Designing a minibinder against SdhE

How can a small protein cover a patch of greasy leucines and methionines while also satisfying the charged side chains around it? That is the problem posed by this site on SdhE, an FAD assembly factor from Gammaproteobacteria. All structures and binding effects here are computed, not measured.

Target sequence: MDHNRLRWAARRGMLELDLLLTTFVERGYPQARPEDQARFERLLTCEDQDLFGWLMGRSEAPDAELRAIVAVVLDVCRAAP

Starting binder, 66 residues: SVESEREEVEKVRKMLARMAADRDYNPEVLEILINLLERIVKRIVSEEHREKFEELLRIFRELLAQ

Co-folded model of the target and the binder:
């Protein structure tokens, strides 16, 4: 996916989501494995309420691939300089 | 761009309001968010907006410490 389209899709209007998702787009996605790139693109298709719950730790994503990419996004955000 | 910065300050205020109203969040993720916000404040041009942003961050850290 085009980087500008990723930036646009990552902007959800909630600050928590904007911070976490755009940080991954800039710091993690370019170096991510193709598998995790695809998982992230799928994550961006989910509803804001689901994303918020998963990323903020209120609930767990229903499938293993979404759970994996949520963990990767948080790891990248934790390590971001 | 003053208006863009005003929007960012308002978003932080709204985030703090959500956290004060509902504390069912992972504190490790809240720490991540604070650290990311601290990086953003360095790019704020308006002194007035930077001071407001920094005040909101102090409140954020106080909430997290509880």

Each mutant is built from and compared with the reference, the best design so far. Changes are always in the binder.

1. Binder Arg18, in helix 1, forms a salt bridge with target Glu16 and rests on Met14, while loop residue Tyr25 lies against target Phe52, Met56 and Arg58. What would you expect from Arg18 to His with Tyr25 to His? Expect weaker binding, likely. His18 makes no lasting contact, and His25 only grazes target Met56. Histidine is probably too short and too rarely charged to replace arginine, and it offers less surface than tyrosine.

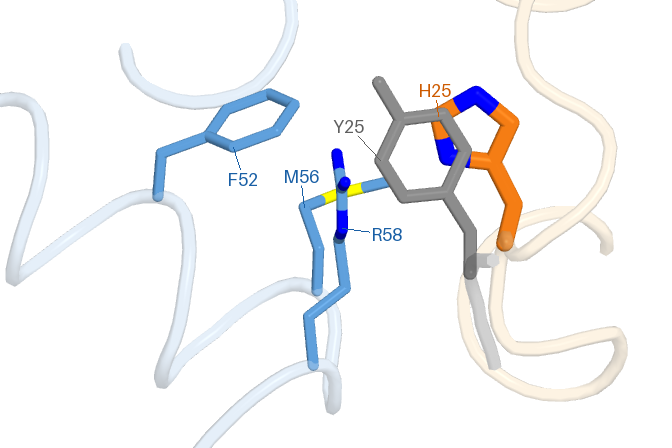
Tyr25 to His beside target Phe52, Met56 and Arg58, with the old side chain gray, the new one orange and target residues blue. The close-ups each come from a single predicted structure, whose polar contacts are dashed; the discussion ignores those that don't recur across predictions.

2. Neither Met19 in helix 1 nor His49 in helix 3 touches the target steadily. Do Met19 to Leu and His49 to Asn make a weaker or stronger partner? Stronger, the prediction suggests, and this mutant becomes the reference. The binder's Leu19 brushes target Glu16 and Met56, while Asn49 has no steady contact. Leucine may steady the helix, but these contacts hardly explain the gain.

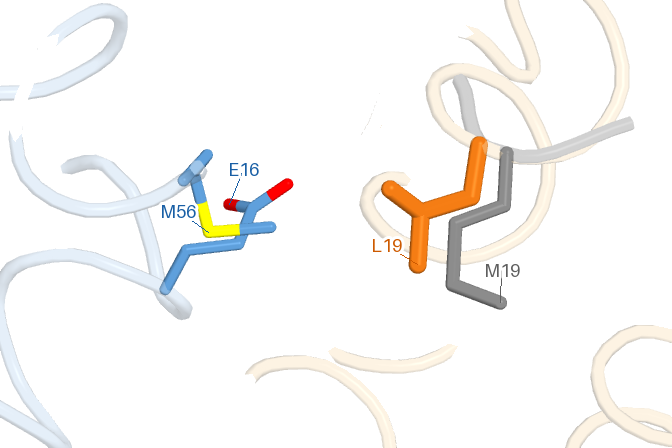
Binder Met19 to Leu, with target Glu16 and Met56.

3. Asp22, in the binder's loop, pairs with target Arg58, and Glu28, in helix 2, pairs with target Arg78. With Asp22 to Glu and Glu28 to Gln, would the binder hold on more firmly? No, about as firmly as before in the model, so the reference stays. Glu22 keeps its salt bridge and Gln28 loses its partner. A new bridge from binder Asp24 to target Arg58 may compensate.

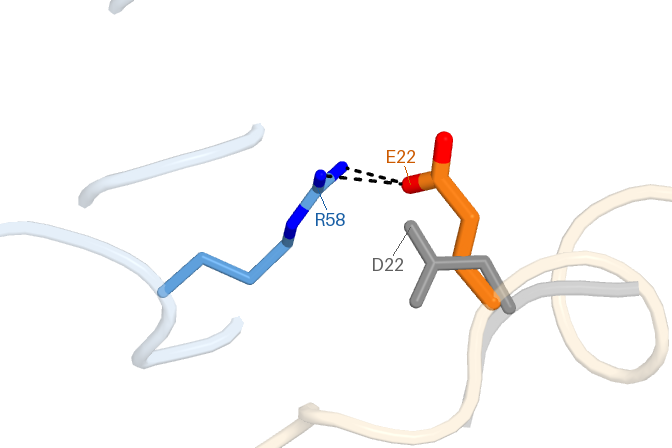
Asp22 to Glu, with target Arg58.

4. Binder Arg18 and Glu28 form salt bridges with target Glu16 and Arg78, respectively. How would Arg18 to Met and Glu28 to Pro alter engagement? They greatly weaken predicted engagement. Both bridges vanish, and the backbone hydrogen bond from binder Asn26 to target Met56 goes too. Methionine cannot supply the charge, and proline may distort the start of helix 2.

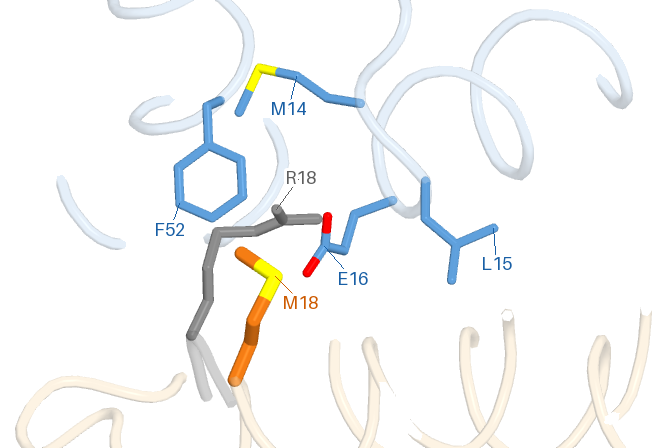
Arg18 to Met, with target Met14, Leu15, Glu16 and Phe52.

5. Val29, in helix 2, sits against target Met56 and Leu74, and binder Arg18 pairs with target Glu16. Is binding gained or reduced with Arg18 to His and Val29 to Ile? Sharply reduced, by prediction. His18 manages a hydrogen bond to Glu16, and Ile29 keeps valine's neighbors, but binder Lys11 and Val12 leave target Leu15. Extra bulk at 29 may shift the binder, compounding the lost salt bridge.

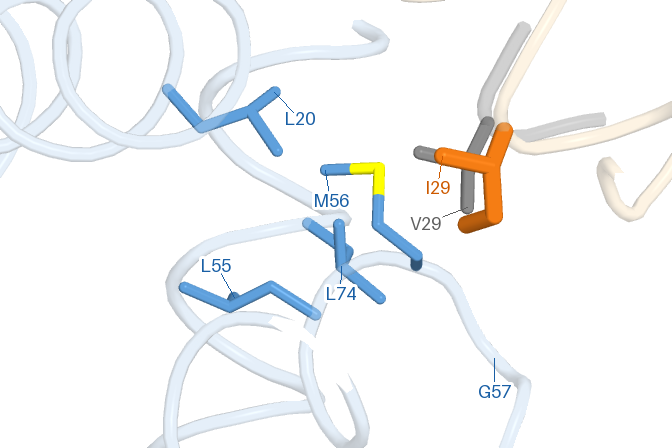
Val29 to Ile, with target Leu20, Leu55, Met56, Gly57 and Leu74.

6. Val12, in helix 1, touches target Leu15. Arg39, in helix 2, lies against the target's last residue, Pro81, and hydrogen-bonds to its backbone. What would you expect from Val12 to Trp with Arg39 to Tyr? Expect much weaker binding, probably. Trp12 scarcely reaches Leu15, and Tyr39 still meets Pro81 but without the hydrogen bond. These rings seem poor substitutes for a compact side chain and a flexible hydrogen-bond donor.

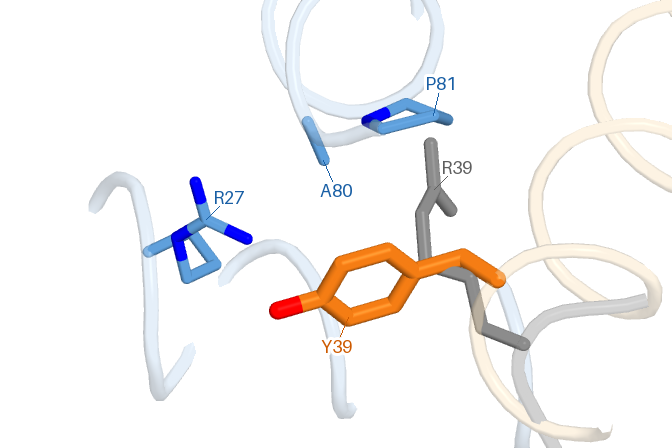
Arg39 to Tyr, with target Arg27, Ala80 and Pro81.

7. Binder Tyr25 covers target Phe52, Met56 and Arg58, and Leu36, in helix 2, rests on target Leu19. Do Tyr25 to Thr and Leu36 to Val make a weaker or stronger partner? Weaker, it appears from the model. Thr25 trades the ring's packing for a hydrogen bond to target Arg58. Val36 touches target Leu19 and Cys77, while binder Lys11 and Val12 lose target Leu15. The smaller side chains probably bury less nonpolar surface.

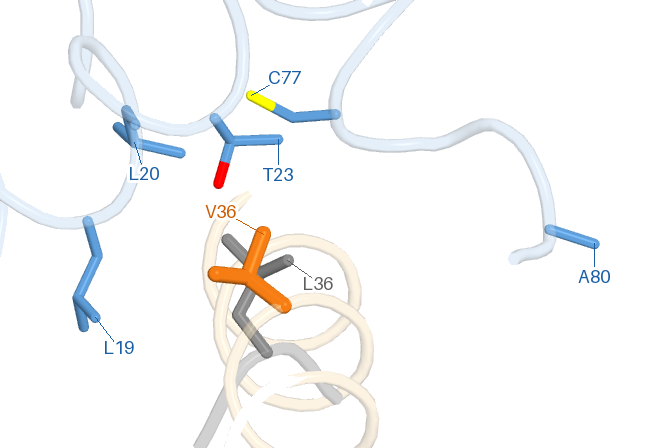
Leu36 to Val, with target Leu19, Leu20, Thr23, Cys77 and Ala80.

8. Glu8, in helix 1, just skims target Leu15, and binder Arg18 pairs with target Glu16. Had the binder carried Glu8 to Lys and Arg18 to Glu, would it hold on more firmly? No, far less firmly in the prediction. Lys8 finds no steady partner, and Glu18 puts a negative charge beside Glu16. Turning attraction into repulsion is the likeliest cause.

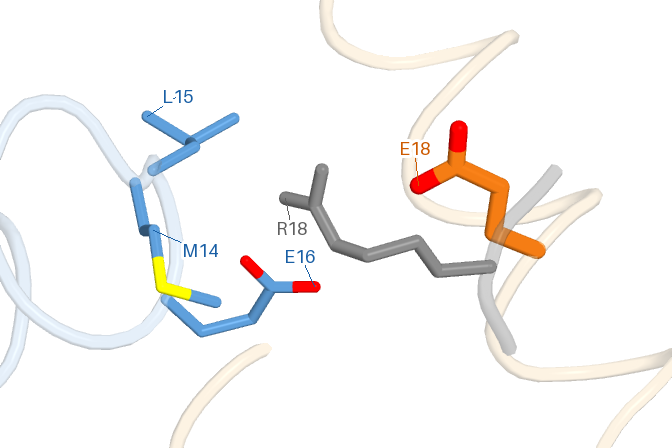
Arg18 to Glu, with target Met14, Leu15 and Glu16.

9. The binder's Leu19 lightly touches target Glu16 and Met56, and its Leu36 rests on the target's Leu19. How would Leu19 to Gln and Leu36 to Ser affect engagement? They are predicted to weaken it. Gln19 hydrogen-bonds to Glu16, and Ser36 still meets target Leu19. The new bond apparently does not repay the loss of greasy surface.

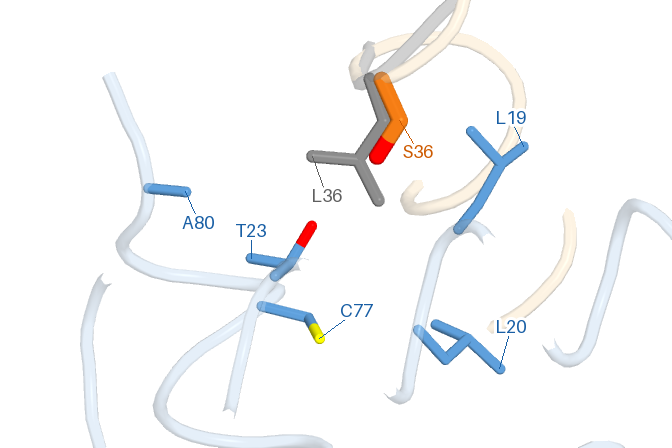
Leu36 to Ser, with target Leu19, Leu20, Thr23, Cys77 and Ala80.

10. Lys11, in helix 1, leans on target Leu15, and binder Leu36 on target Leu19. Is binding gained or reduced with Lys11 to Glu and Leu36 to Phe? Neither; computed binding is about the same, and the reference stands. Glu11 still touches Leu15. Phe36 extends to target Thr23 and Cys77, but binder Leu37 loses target Leu19, so the ring may simply redistribute the packing.

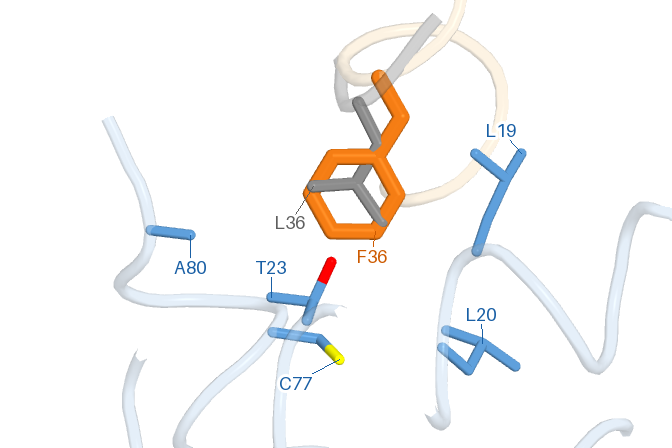
Leu36 to Phe, with target Leu19, Leu20, Thr23, Cys77 and Ala80.

11. In helix 2, Leu37 lies against target Leu19, and Arg39 bonds to the backbone of target Pro81. What would you expect from Leu37 to Asn with Arg39 to Trp? Expect far weaker binding, likely. Asn37 makes only glancing contact with target Leu15 and Leu19, and Trp39 leaves Pro81, just grazing target Arg27. Losing both nonpolar packing and the hydrogen bond plausibly accounts for the drop.

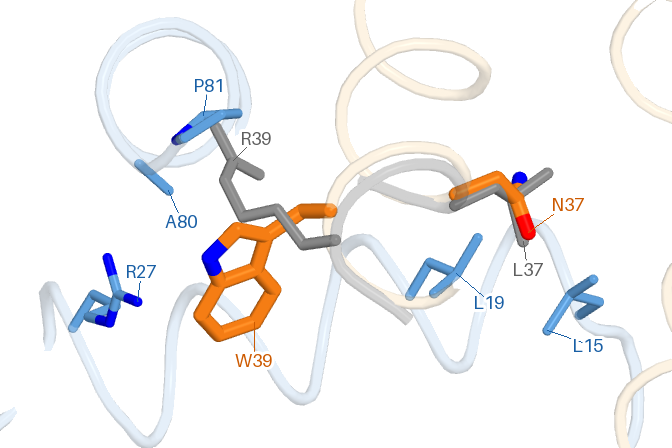
Leu37 to Asn and Arg39 to Trp, with target Leu15, Leu19, Arg27, Ala80 and Pro81.

12. Leu33, in helix 2, nestles among target Glu16, Leu19, Leu20 and Met56, and binder Tyr25 covers target Phe52, Met56 and Arg58. Do Tyr25 to Trp and Leu33 to Lys make a weaker or stronger partner? Much weaker, the prediction indicates. No reliable bound arrangement emerges, so there are no contacts to read. Burying lysine's charge among leucines is a likely problem, though the larger ring could also interfere.

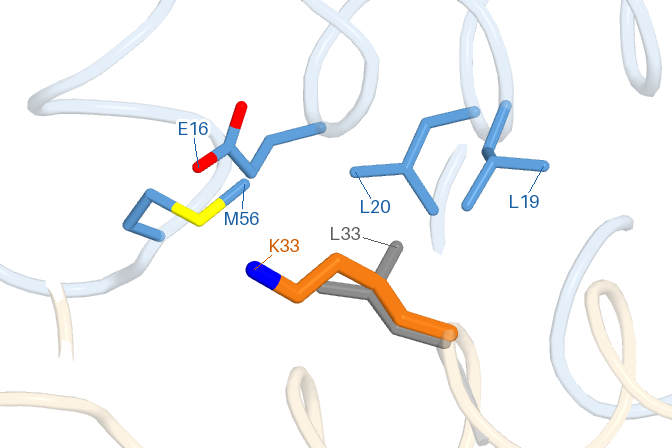
Leu33 to Lys, with target Glu16, Leu19, Leu20 and Met56.

13. Met15, in helix 1, lies over target Leu15 and Glu16, while Asn35, in helix 2, has no steady partner. With Met15 to Phe and Asn35 to Arg, would the binder hold on more firmly? Yes, more firmly by prediction, and this mutant becomes the reference. Phe15 keeps the same neighbors, and Arg35 hydrogen-bonds to the backbone of target Cys77, Arg78 and Ala80. Binder Glu8 and Lys11 gain salt bridges to target Arg11 and Asp18, respectively, although binder Asn26 loses its bond to target Met56. Arginine may cap the target's last helix while the ring packs more snugly, but their shares cannot be separated.

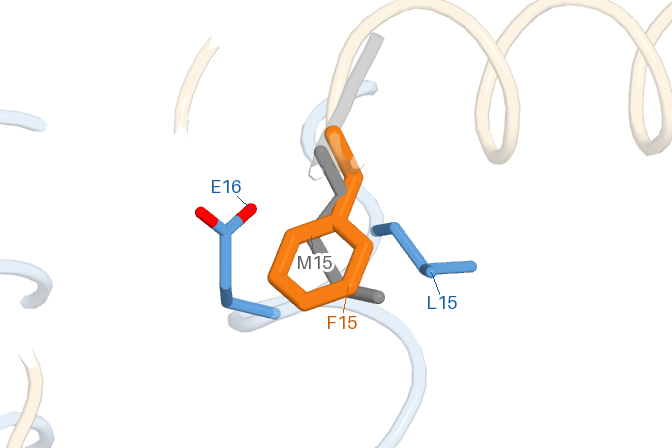
Met15 to Phe, with target Leu15 and Glu16.

14. Binder Val12 touches target Leu15, and Arg39 bonds to target Pro81 despite the like charge of nearby target Arg27. How would Val12 to Ala and Arg39 to Lys alter engagement? They weaken it in the model. Ala12 hardly reaches Leu15, whereas Lys39 bonds to the backbone of target Ala80 and Pro81. Thinner packing at 12 may be responsible, though lysine could contribute.

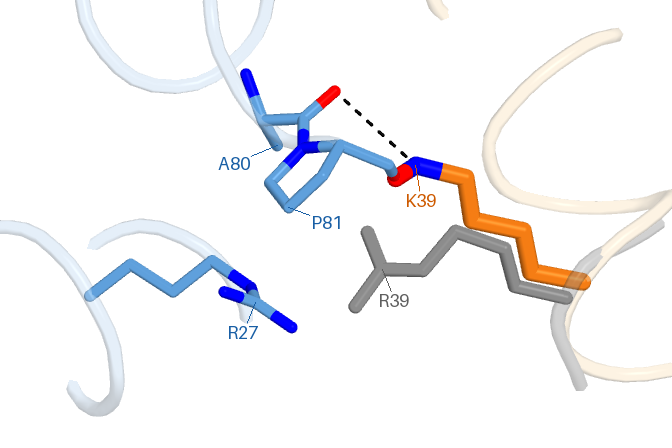
Arg39 to Lys, with target Arg27, Ala80 and Pro81.

15. Binder Phe15 covers target Leu15 and Glu16, and Ile32, in helix 2, rests on target Cys77 and Arg78. Is binding gained or reduced with Phe15 to Trp and Ile32 to Glu? Predicted binding is greatly reduced, and the model cannot place the binder with confidence. Glutamate may pay heavily for burial, even near an arginine, and tryptophan may be too large.

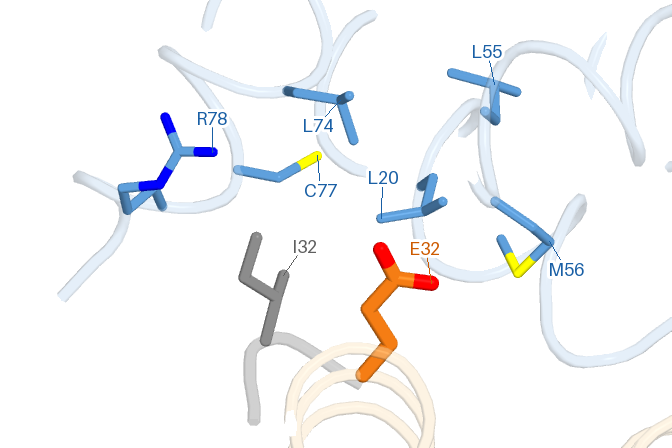
Ile32 to Glu, laid onto the reference's pose, with target Leu20, Leu55, Met56, Leu74, Cys77 and Arg78.

16. Glu31, in helix 2, has no steady target contact, while binder Arg39 touches and hydrogen-bonds to target Pro81. What would you expect from Glu31 to Ala with Arg39 to Lys? Expect weaker binding, likely. Ala31 also makes no steady contact, and Lys39 only brushes Pro81. Since lysine forms backbone bonds in mutant 14 but not here, it seems a less dependable anchor than arginine, though Ala31 could act indirectly.

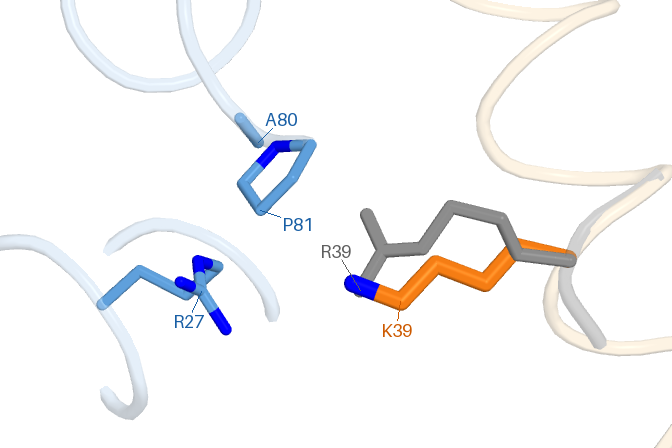
Arg39 to Lys, with target Arg27, Ala80 and Pro81.

The best design overall is mutant 13, which carries Met19 to Leu, His49 to Asn, Met15 to Phe and Asn35 to Arg. It is predicted to bind far better than the start, with a confidently modelled interface.

Final binder: SVESEREEVEKVRKFLARLAADRDYNPEVLEILIRLLERIVKRIVSEENREKFEELLRIFRELLAQ

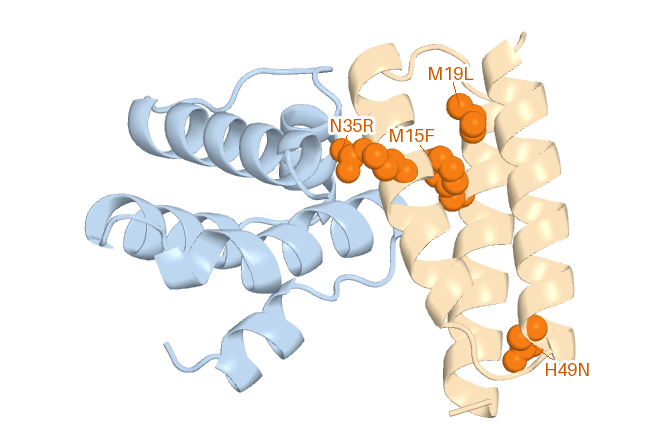
The final complex, with the target pale blue, the binder pale orange and side chains that differ from the start as orange spheres.

What, then, does SdhE want? Changes come in pairs, so each preference is an inference. The predictions favor a nonpolar center: binder Val12 and Phe15 over target Leu15, Val29 on target Met56, Ile32 against target Cys77 and Arg78, and Leu33 and Leu36 on target Leu19. Leucine also suits binder positions 19 and 37, and phenylalanine appears tolerable at 36. In the loop, they favor Tyr25 against target Phe52 and Met56.

Around the rim, the predictions favor binder Arg18 opposite target Glu16, an acidic residue at 22 opposite target Arg58, and arginines at 35 and 39 to reach the backbone of the target's tail. They argue against charges at binder positions 32 and 33, small or polar residues at 36 and 37, tryptophan at 12, 15, 25 or 39, and giving up the positive charge at 18.